# Reshaping a minibinder against a Mesorhizobium NTF2 family protein

The starting design is a helical minibinder of 65 residues, set against a nuclear transport factor 2 (NTF2) family protein from Mesorhizobium.

Target sequence: MFDAESVVTSYCRAWFDPEAEERRRLLFTSFEPQGTYIDPTVHISGAEALLQHIDQVLKARPGFWLERTTLVDVHHDFLRFGWVQRGENGFRGTDSMDMCRVSKEGKLSLVVGFFGPFRAMPNP

Starting design: MTENEKALKKLKEVVEELAKELKKGLSKADAFFKFIDYLMKNPNPDLQEEMDEQNAKLLEYIRKA

Folding the sequences together gives this model.
């Protein structure tokens, strides 16, 4: 039985857990070994490469964590959720979202991240 | 000029400087890392909407790089 909240929780935790071996475990339980990760700045193939990218992000942003801002919304083999980057001294980044595809094995096979809130239509 | 007006001016300058650096070969990932690093070192909850606008502007520069 696929548990979307559990998979997404593990995936998100992989981005900021302080222990490198735990980040590896979390990522490999939630993301396909040959999965694809895309955001506005990078396109990454494979869980090993994504783990390496995560390590670089943590080096560049000491003390950050990722806060879920929504429950996971699911239909068919796709899901989406909101998140925001947090840090020390009350830092709150931009509200962001991921859209993902889930494999038959119950892991994320595609993650596409969008940084920043939806851009509102101009109106009075 | 208020403190928030000064902070917004500086934020805009940071984004425009990153745009110049992108044209000179700074990677997309490094440009965004530098932007987030600036925000983490200069948090300003009064400027959330302005931060979101500058985030969108930087991402547009990144897309075009």
């Amino acid at each position: 039985m696929f548990d979307a909240e559990s998979v997404v929780t593990s995936y998100c935790r992989a981005w900021f857990d302080p222990e490198a071996e735990e980040r590896r475990r979390l990522l490999f339980t939630s993301f396909e070994p040959q999965g694809t990760y895309i955001d506005p700045t990078v396109h990454i193939s494979g869980a090993e490469a994504l783990l390496q990218h995560i390590d670089q992000v943590l080096k560049a942003r000491p003390g950050f964590w990722l806060e879920r801002t929504t429950l996971v919304d699911v239909h068919h083999d796709f899901l989406r959720f909101g998140w925001v980057q947090r840090g020390e001294n009350g830092f709150r980044g931009t509200d962001s979202m991921d859209m993902c595809r889930v494999s038959k094995e119950g892991k994320l096979s595609l993650v596409v991240g969008f940084f920043g809130p939806f851009r509102a239509m101009p109106n009075p | 000029m208020t403190e928030n007006e000064k902070a917004l001016k500086k934020l805009k300058e940071v984004v425009e400087e990153l745009a110049k650096e992108l044209k000179k070969g700074l990677s997309k990932a490094d440009a965004f890392f530098k932007f987030i690093d600036y925000l983490m070192k200069n948090p300003n909850p009064d400027l959330q909407e302005e931060m979101d606008e500058q985030n969108a502007k930087l991402l547009e520069y990144i897309r075009k790089a």

On the binder's second helix, Lys28 and Phe32 rest against target Thr41, while Phe33, Ile36, Leu39 and Met40 cover a surface running from target Val57 past Arg61 to Phe91. On the third helix, Met51, Asp52, Asn55 and Leu59 meet mostly loop residues of the target, including Gly93, Thr94, Pro117 and Pro40.

All structures and binding outcomes here are computer predictions, not measurements. Each variant is built on and compared with the current lead, initially the starting design.

## 1. Positions 33 and 59

Changing phenylalanine 33 to histidine and leucine 59 to lysine sends computed binding sharply down. In the lead, Phe33 lies against target Val57, Ala60 and Arg61, and Leu59 against target Pro40 and Phe115. The variant has no reliable placement on the target. A charge may suit the nonpolar patch at 59 poorly, but the two changes cannot be separated.

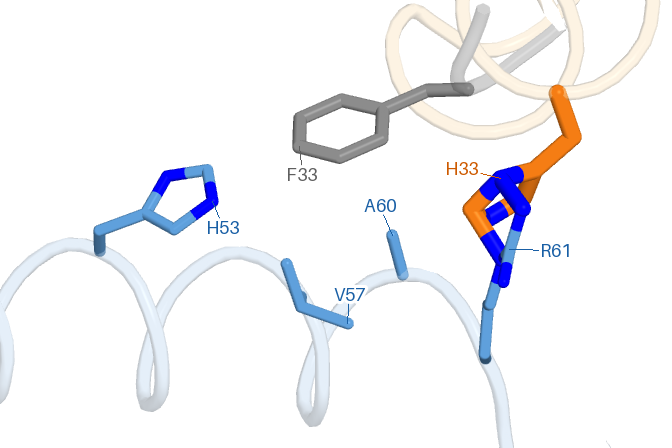
Phenylalanine 33 to histidine beside target His53, Val57, Ala60 and Arg61, with the old side chain gray, the new one orange and target residues blue. Here and below, any dashes link polar atoms that lie close in one sampled model; the text goes by what most predictions agree on, which may be fewer bonds.

## 2. Position 51

With methionine 51 changed to arginine, computed binding falls steeply. Methionine packs against target Gly93 and Thr94, whereas arginine hydrogen-bonds to the backbone of target Arg92 and Gly93. Binder Ile36 also shifts from target Arg61 to Phe91. The new bonds probably fail to repay the lost packing and the cost of drawing a charge out of water.

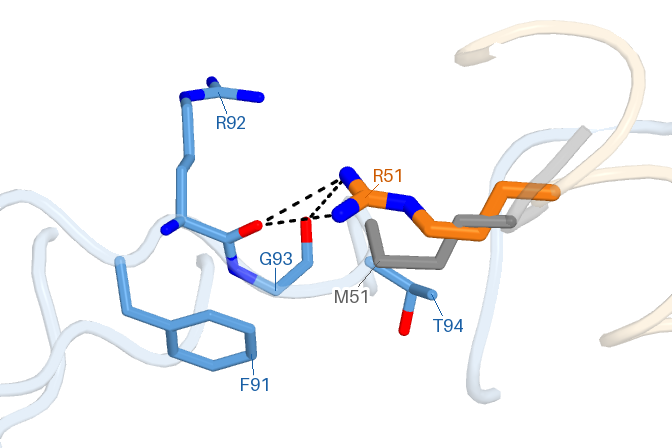
Methionine 51 to arginine, with target Phe91, Arg92, Gly93 and Thr94.

## 3. Positions 40 and 55

Methionine 40 to isoleucine, paired with asparagine 55 to histidine, brings a large drop in computed binding. The lead's Met40 spans target Arg61 and Phe91, while its Asn55 touches target Thr94 and hydrogen-bonds to the backbone of target Phe115. Either change could disturb that fit, and the variant's position is too uncertain to say which does.

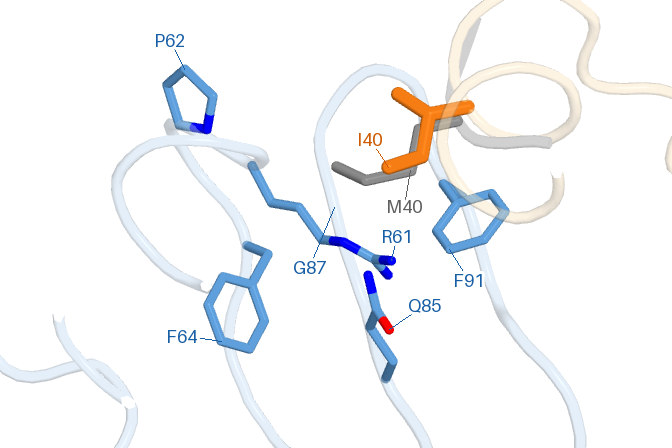
Methionine 40 to isoleucine among target Arg61, Pro62, Phe64, Gln85, Gly87 and Phe91.

## 4. Position 37

Aspartate 37 becomes serine, and computed binding goes up. The aspartate has no consistent target contact, and serine only grazes target Ala60, so contacts explain little. A small, neutral side chain may be easier to accommodate at the rim. This variant becomes the current lead.

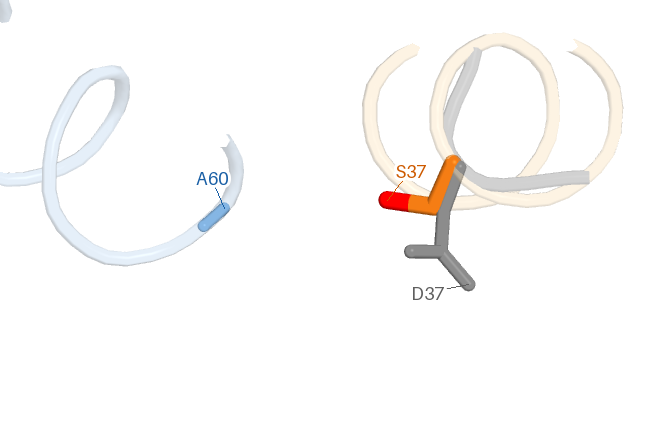
Aspartate 37 to serine next to target Ala60.

## 5. Positions 54 and 55

Changing glutamine 54 to methionine and asparagine 55 to glutamine leaves computed binding about level. Neither residue at 54 engages the target steadily. Gln55 trades the backbone bond to target Phe115 for a hydrogen bond to target Thr94, while binder Met51 loses touch with that threonine. The exchanges may cancel, and neither change is kept.

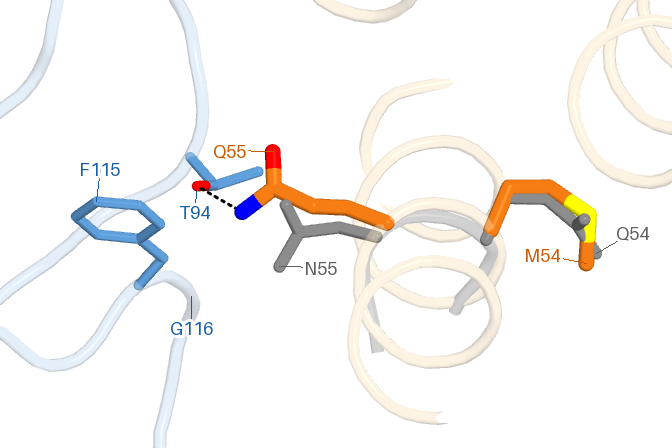
Asparagine 55 to glutamine and glutamine 54 to methionine, with target Thr94, Phe115 and Gly116.

## 6. Position 39

Leucine 39 to isoleucine makes little difference to computed binding. Both side chains rest on target Phe91, suggesting that this ring accepts either shape of hydrocarbon. The lead keeps its leucine.

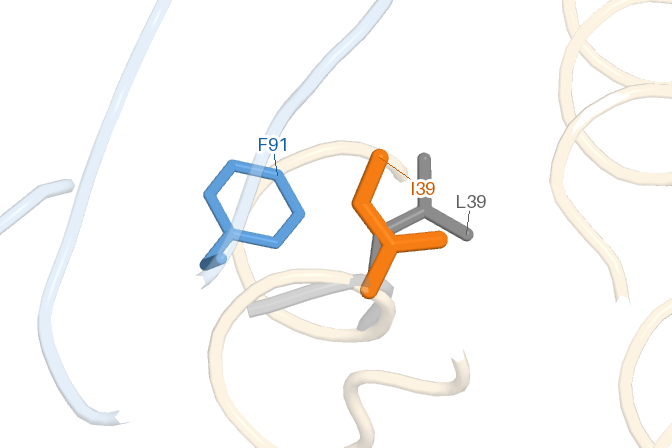
Leucine 39 to isoleucine beside target Phe91.

## 7. Positions 36 and 55

When isoleucine 36 becomes valine and asparagine 55 becomes histidine, computed binding goes far down. Val36 still meets target Arg61. His55 touches target Thr94 but loses the backbone bond to target Phe115, and binder Asp52 leaves target Pro117 to hydrogen-bond with Thr94. Histidine at 55 now features in two large losses, hinting that its rigid ring fits poorly, though it is never tested alone.

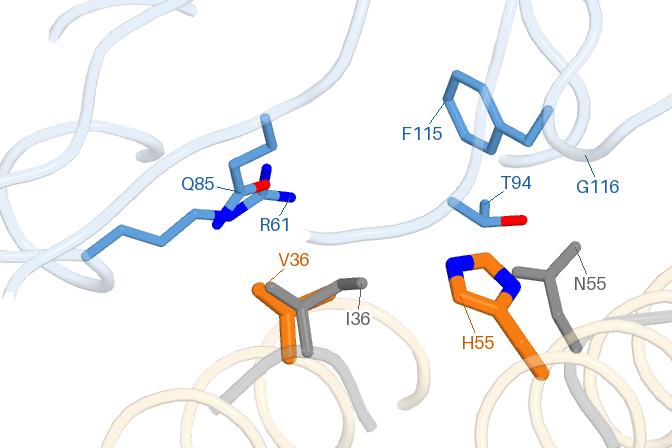
Asparagine 55 to histidine and isoleucine 36 to valine, with target Arg61, Gln85, Thr94, Phe115 and Gly116.

## 8. Position 51

Changing methionine 51 to glutamine lowers computed binding greatly. Glutamine hydrogen-bonds to the backbone of target Arg92 but gives up the packing on Gly93 and Thr94. Since it is neutral, charge alone cannot explain the losses here. This loop seems to prefer methionine's nonpolar surface to an added hydrogen bond.

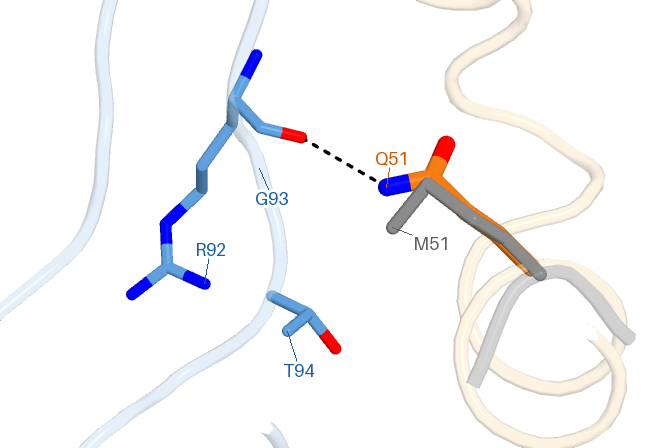
Methionine 51 to glutamine near target Arg92, Gly93 and Thr94.

## 9. Positions 40 and 62

Computed binding plunges with methionine 40 changed to isoleucine and isoleucine 62 to valine. No dependable bound arrangement emerges. The lead's Ile62 only brushes target Pro40 and Thr41, so suspicion falls on position 40, where a shorter, branched residue may fail to bridge target Arg61 and Phe91.

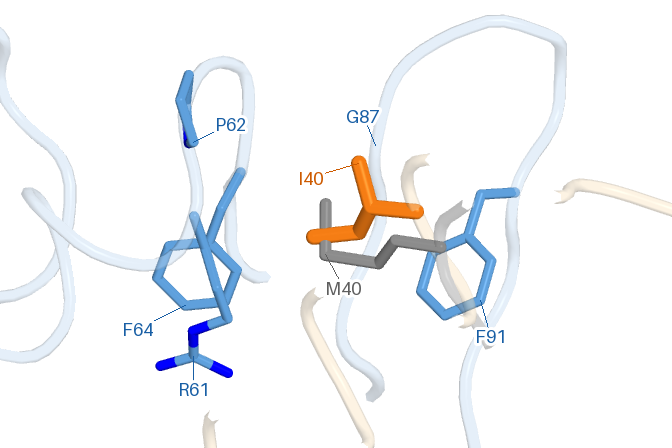
Methionine 40 to isoleucine, with target Arg61, Pro62, Phe64, Gly87 and Phe91.

## 10. Position 59

Leucine 59 to aspartate takes computed binding down heavily, and the variant cannot be placed with confidence. Leucine covers the rings of target Pro40 and Phe115, which offer a carboxylate little in return for shedding water. With the earlier lysine variant, this suggests that the site needs a hydrophobic residue.

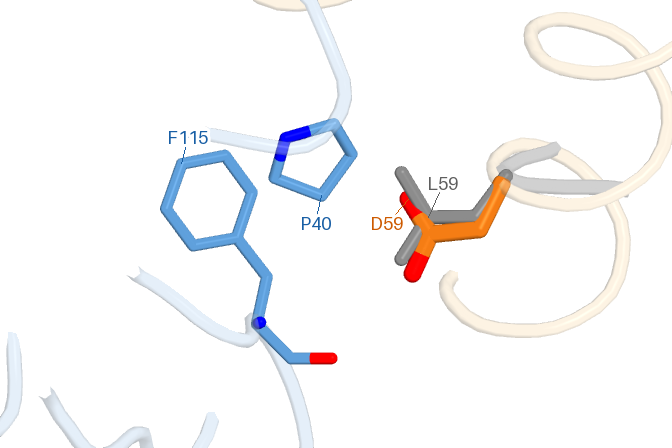
Leucine 59 to aspartate near target Pro40 and Phe115, with the variant laid onto the earlier design's pose.

## 11. Positions 40 and 51

Together, methionine 40 to leucine and methionine 51 to arginine cause a steep fall in computed binding. It is unclear how the variant sits, so the fate of the contacts with target Arg61, Phe91, Gly93 and Thr94 is unknown. Arg51 produces a large loss by itself, so little can be learned about Leu40.

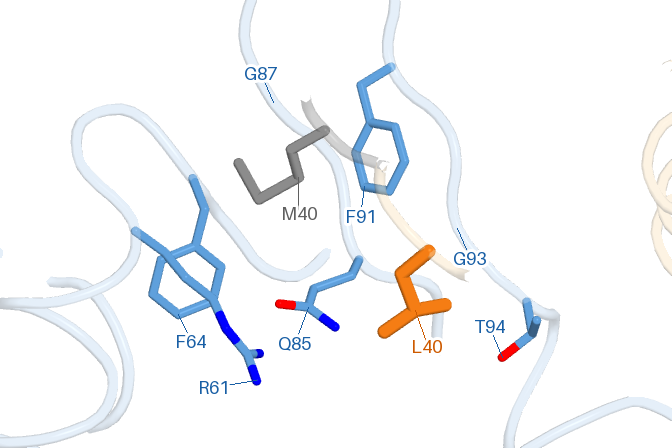
Methionine 40 to leucine among target Arg61, Phe64, Gln85, Gly87, Phe91, Gly93 and Thr94, with the variant overlaid on the earlier design's pose.

## 12. Positions 33 and 54

Phenylalanine 33 becomes histidine and glutamine 54 becomes methionine, and computed binding rises. In the current lead, Phe33 lies against target His53 and Val57. Histidine packs on Val57 and Ala60 and adds a hydrogen bond to target Arg61. Binder Ile36 also gains target Gln85, and binder Pro43 gains target Phe91.

Met54 has no steady contact, making the new bond a plausible, though unproven, cause. The result also points to Lys59 as the trouble in the first variant. Both changes enter the lead.

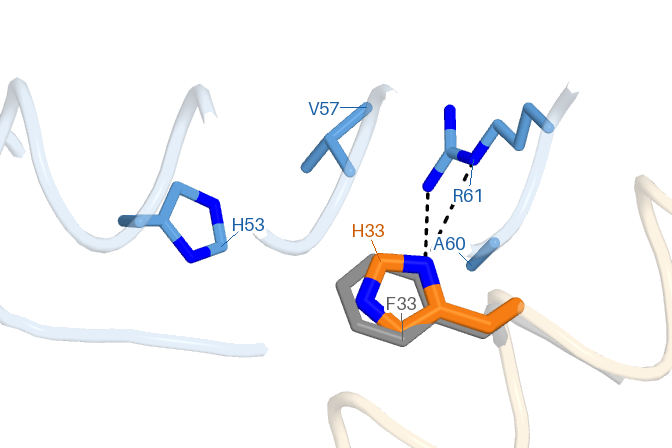
Phenylalanine 33 to histidine, with target His53, Val57, Ala60 and Arg61.

## 13. Positions 33 and 55

With histidine 33 changed to asparagine and asparagine 55 to glutamine, computed binding goes up. Asn33 lets go of target Val57 but keeps the Ala60 contact and the Arg61 bond. Gln55 bonds to target Thr94 instead of the Phe115 backbone, and binder Ser37 loses a bond that it makes to the Ala60 backbone in the lead.

A compact amide may meet the arginine more comfortably than a ring does, but neither change is isolated. Both are carried forward.

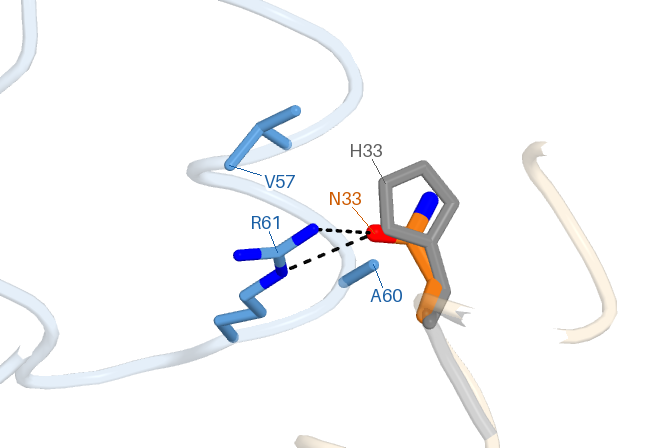
Histidine 33 to asparagine beside target Val57, Ala60 and Arg61.

## 14. Positions 32 and 62

Computed binding holds roughly steady when phenylalanine 32 becomes leucine and isoleucine 62 becomes alanine. Leu32 retains target Thr41 and Phe115 but no longer reaches Arg61. Ala62 loses the faint touch on target Pro40 and Thr41, and binder Pro43 leaves target Phe91. The lost contacts appear dispensable, and the lead stays as it is.

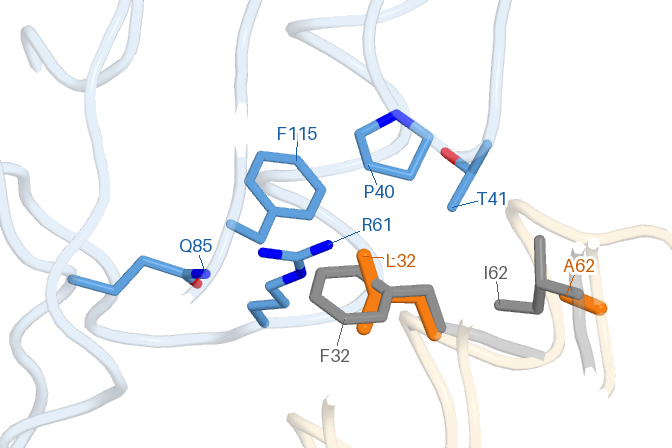
Phenylalanine 32 to leucine and isoleucine 62 to alanine, with target Pro40, Thr41, Arg61, Gln85 and Phe115.

## 15. Positions 28 and 33

Changing lysine 28 to valine and asparagine 33 to isoleucine drives computed binding well down. Val28 still rests on target Thr41, but Ile33 only skims target Ala60 and Arg61 and cannot hydrogen-bond through its side chain. Binder Ser37 regains its bond to the Ala60 backbone, without rescuing the variant. Losing both packing and the arginine bond at 33 is a likely cause, though Val28 may contribute.

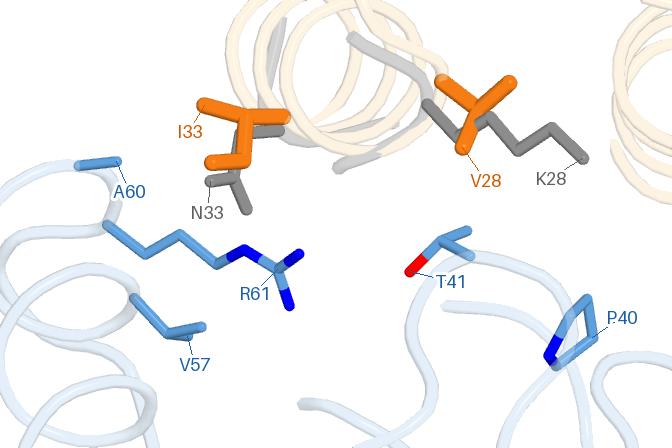
Asparagine 33 to isoleucine and lysine 28 to valine, with target Pro40, Thr41, Val57, Ala60 and Arg61.

## 16. Positions 51 and 55

Methionine 51 to leucine, combined with glutamine 55 to lysine, sends computed binding far down and leaves the binder's placement unresolved. In the lead, both positions meet target Thr94. Branched leucine may fit the loop less well than flexible methionine, or lysine may bring an unwelcome charge.

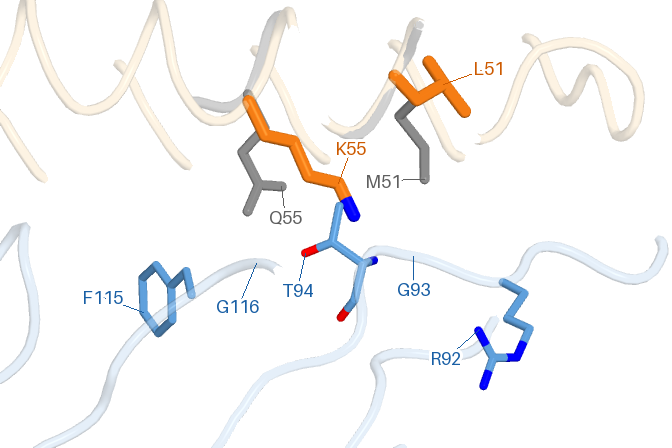
Glutamine 55 to lysine and methionine 51 to leucine near target Arg92, Gly93, Thr94, Phe115 and Gly116, with the variant superimposed on the earlier design's pose.

## What this target wants

The best design is variant 13, carrying Asn33, Ser37, Met54 and Gln55. Its computed binding is far above that of the start, and its interface is predicted with confidence.

Final design: MTENEKALKKLKEVVEELAKELKKGLSKADAFNKFISYLMKNPNPDLQEEMDEMQAKLLEYIRKA

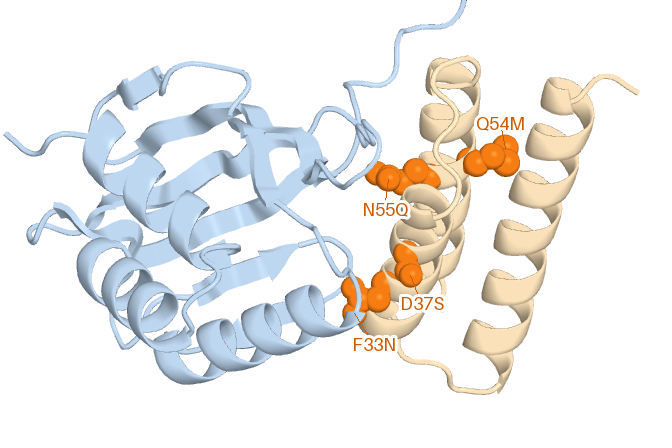
The whole final complex, with the target pale blue, the binder pale orange and side chains that differ from the start as orange spheres.

The predictions favor a hydrophobic core of contacts with a few neutral polar partners. The clearest preferences are methionine at binder position 51, against target Gly93 and Thr94, and leucine at 59, against target Pro40 and Phe115. Met40, against target Arg61, Phe64 and Phe91, also looks worth keeping, although it is only ever changed alongside another residue.

Among polar positions, the predictions favor a hydrogen-bond partner for target Arg61 at 33, such as asparagine or histidine, an amide at 55 beside target Thr94, and serine over aspartate at 37. There appears to be room for leucine at 32, isoleucine at 39 and alanine at 62, while 54 makes no steady contact.

The predictions argue against polar or charged residues at 51 and charge at 59. On the weaker evidence of paired changes, they also disfavor isoleucine at 33 or 40 and histidine or lysine at 55.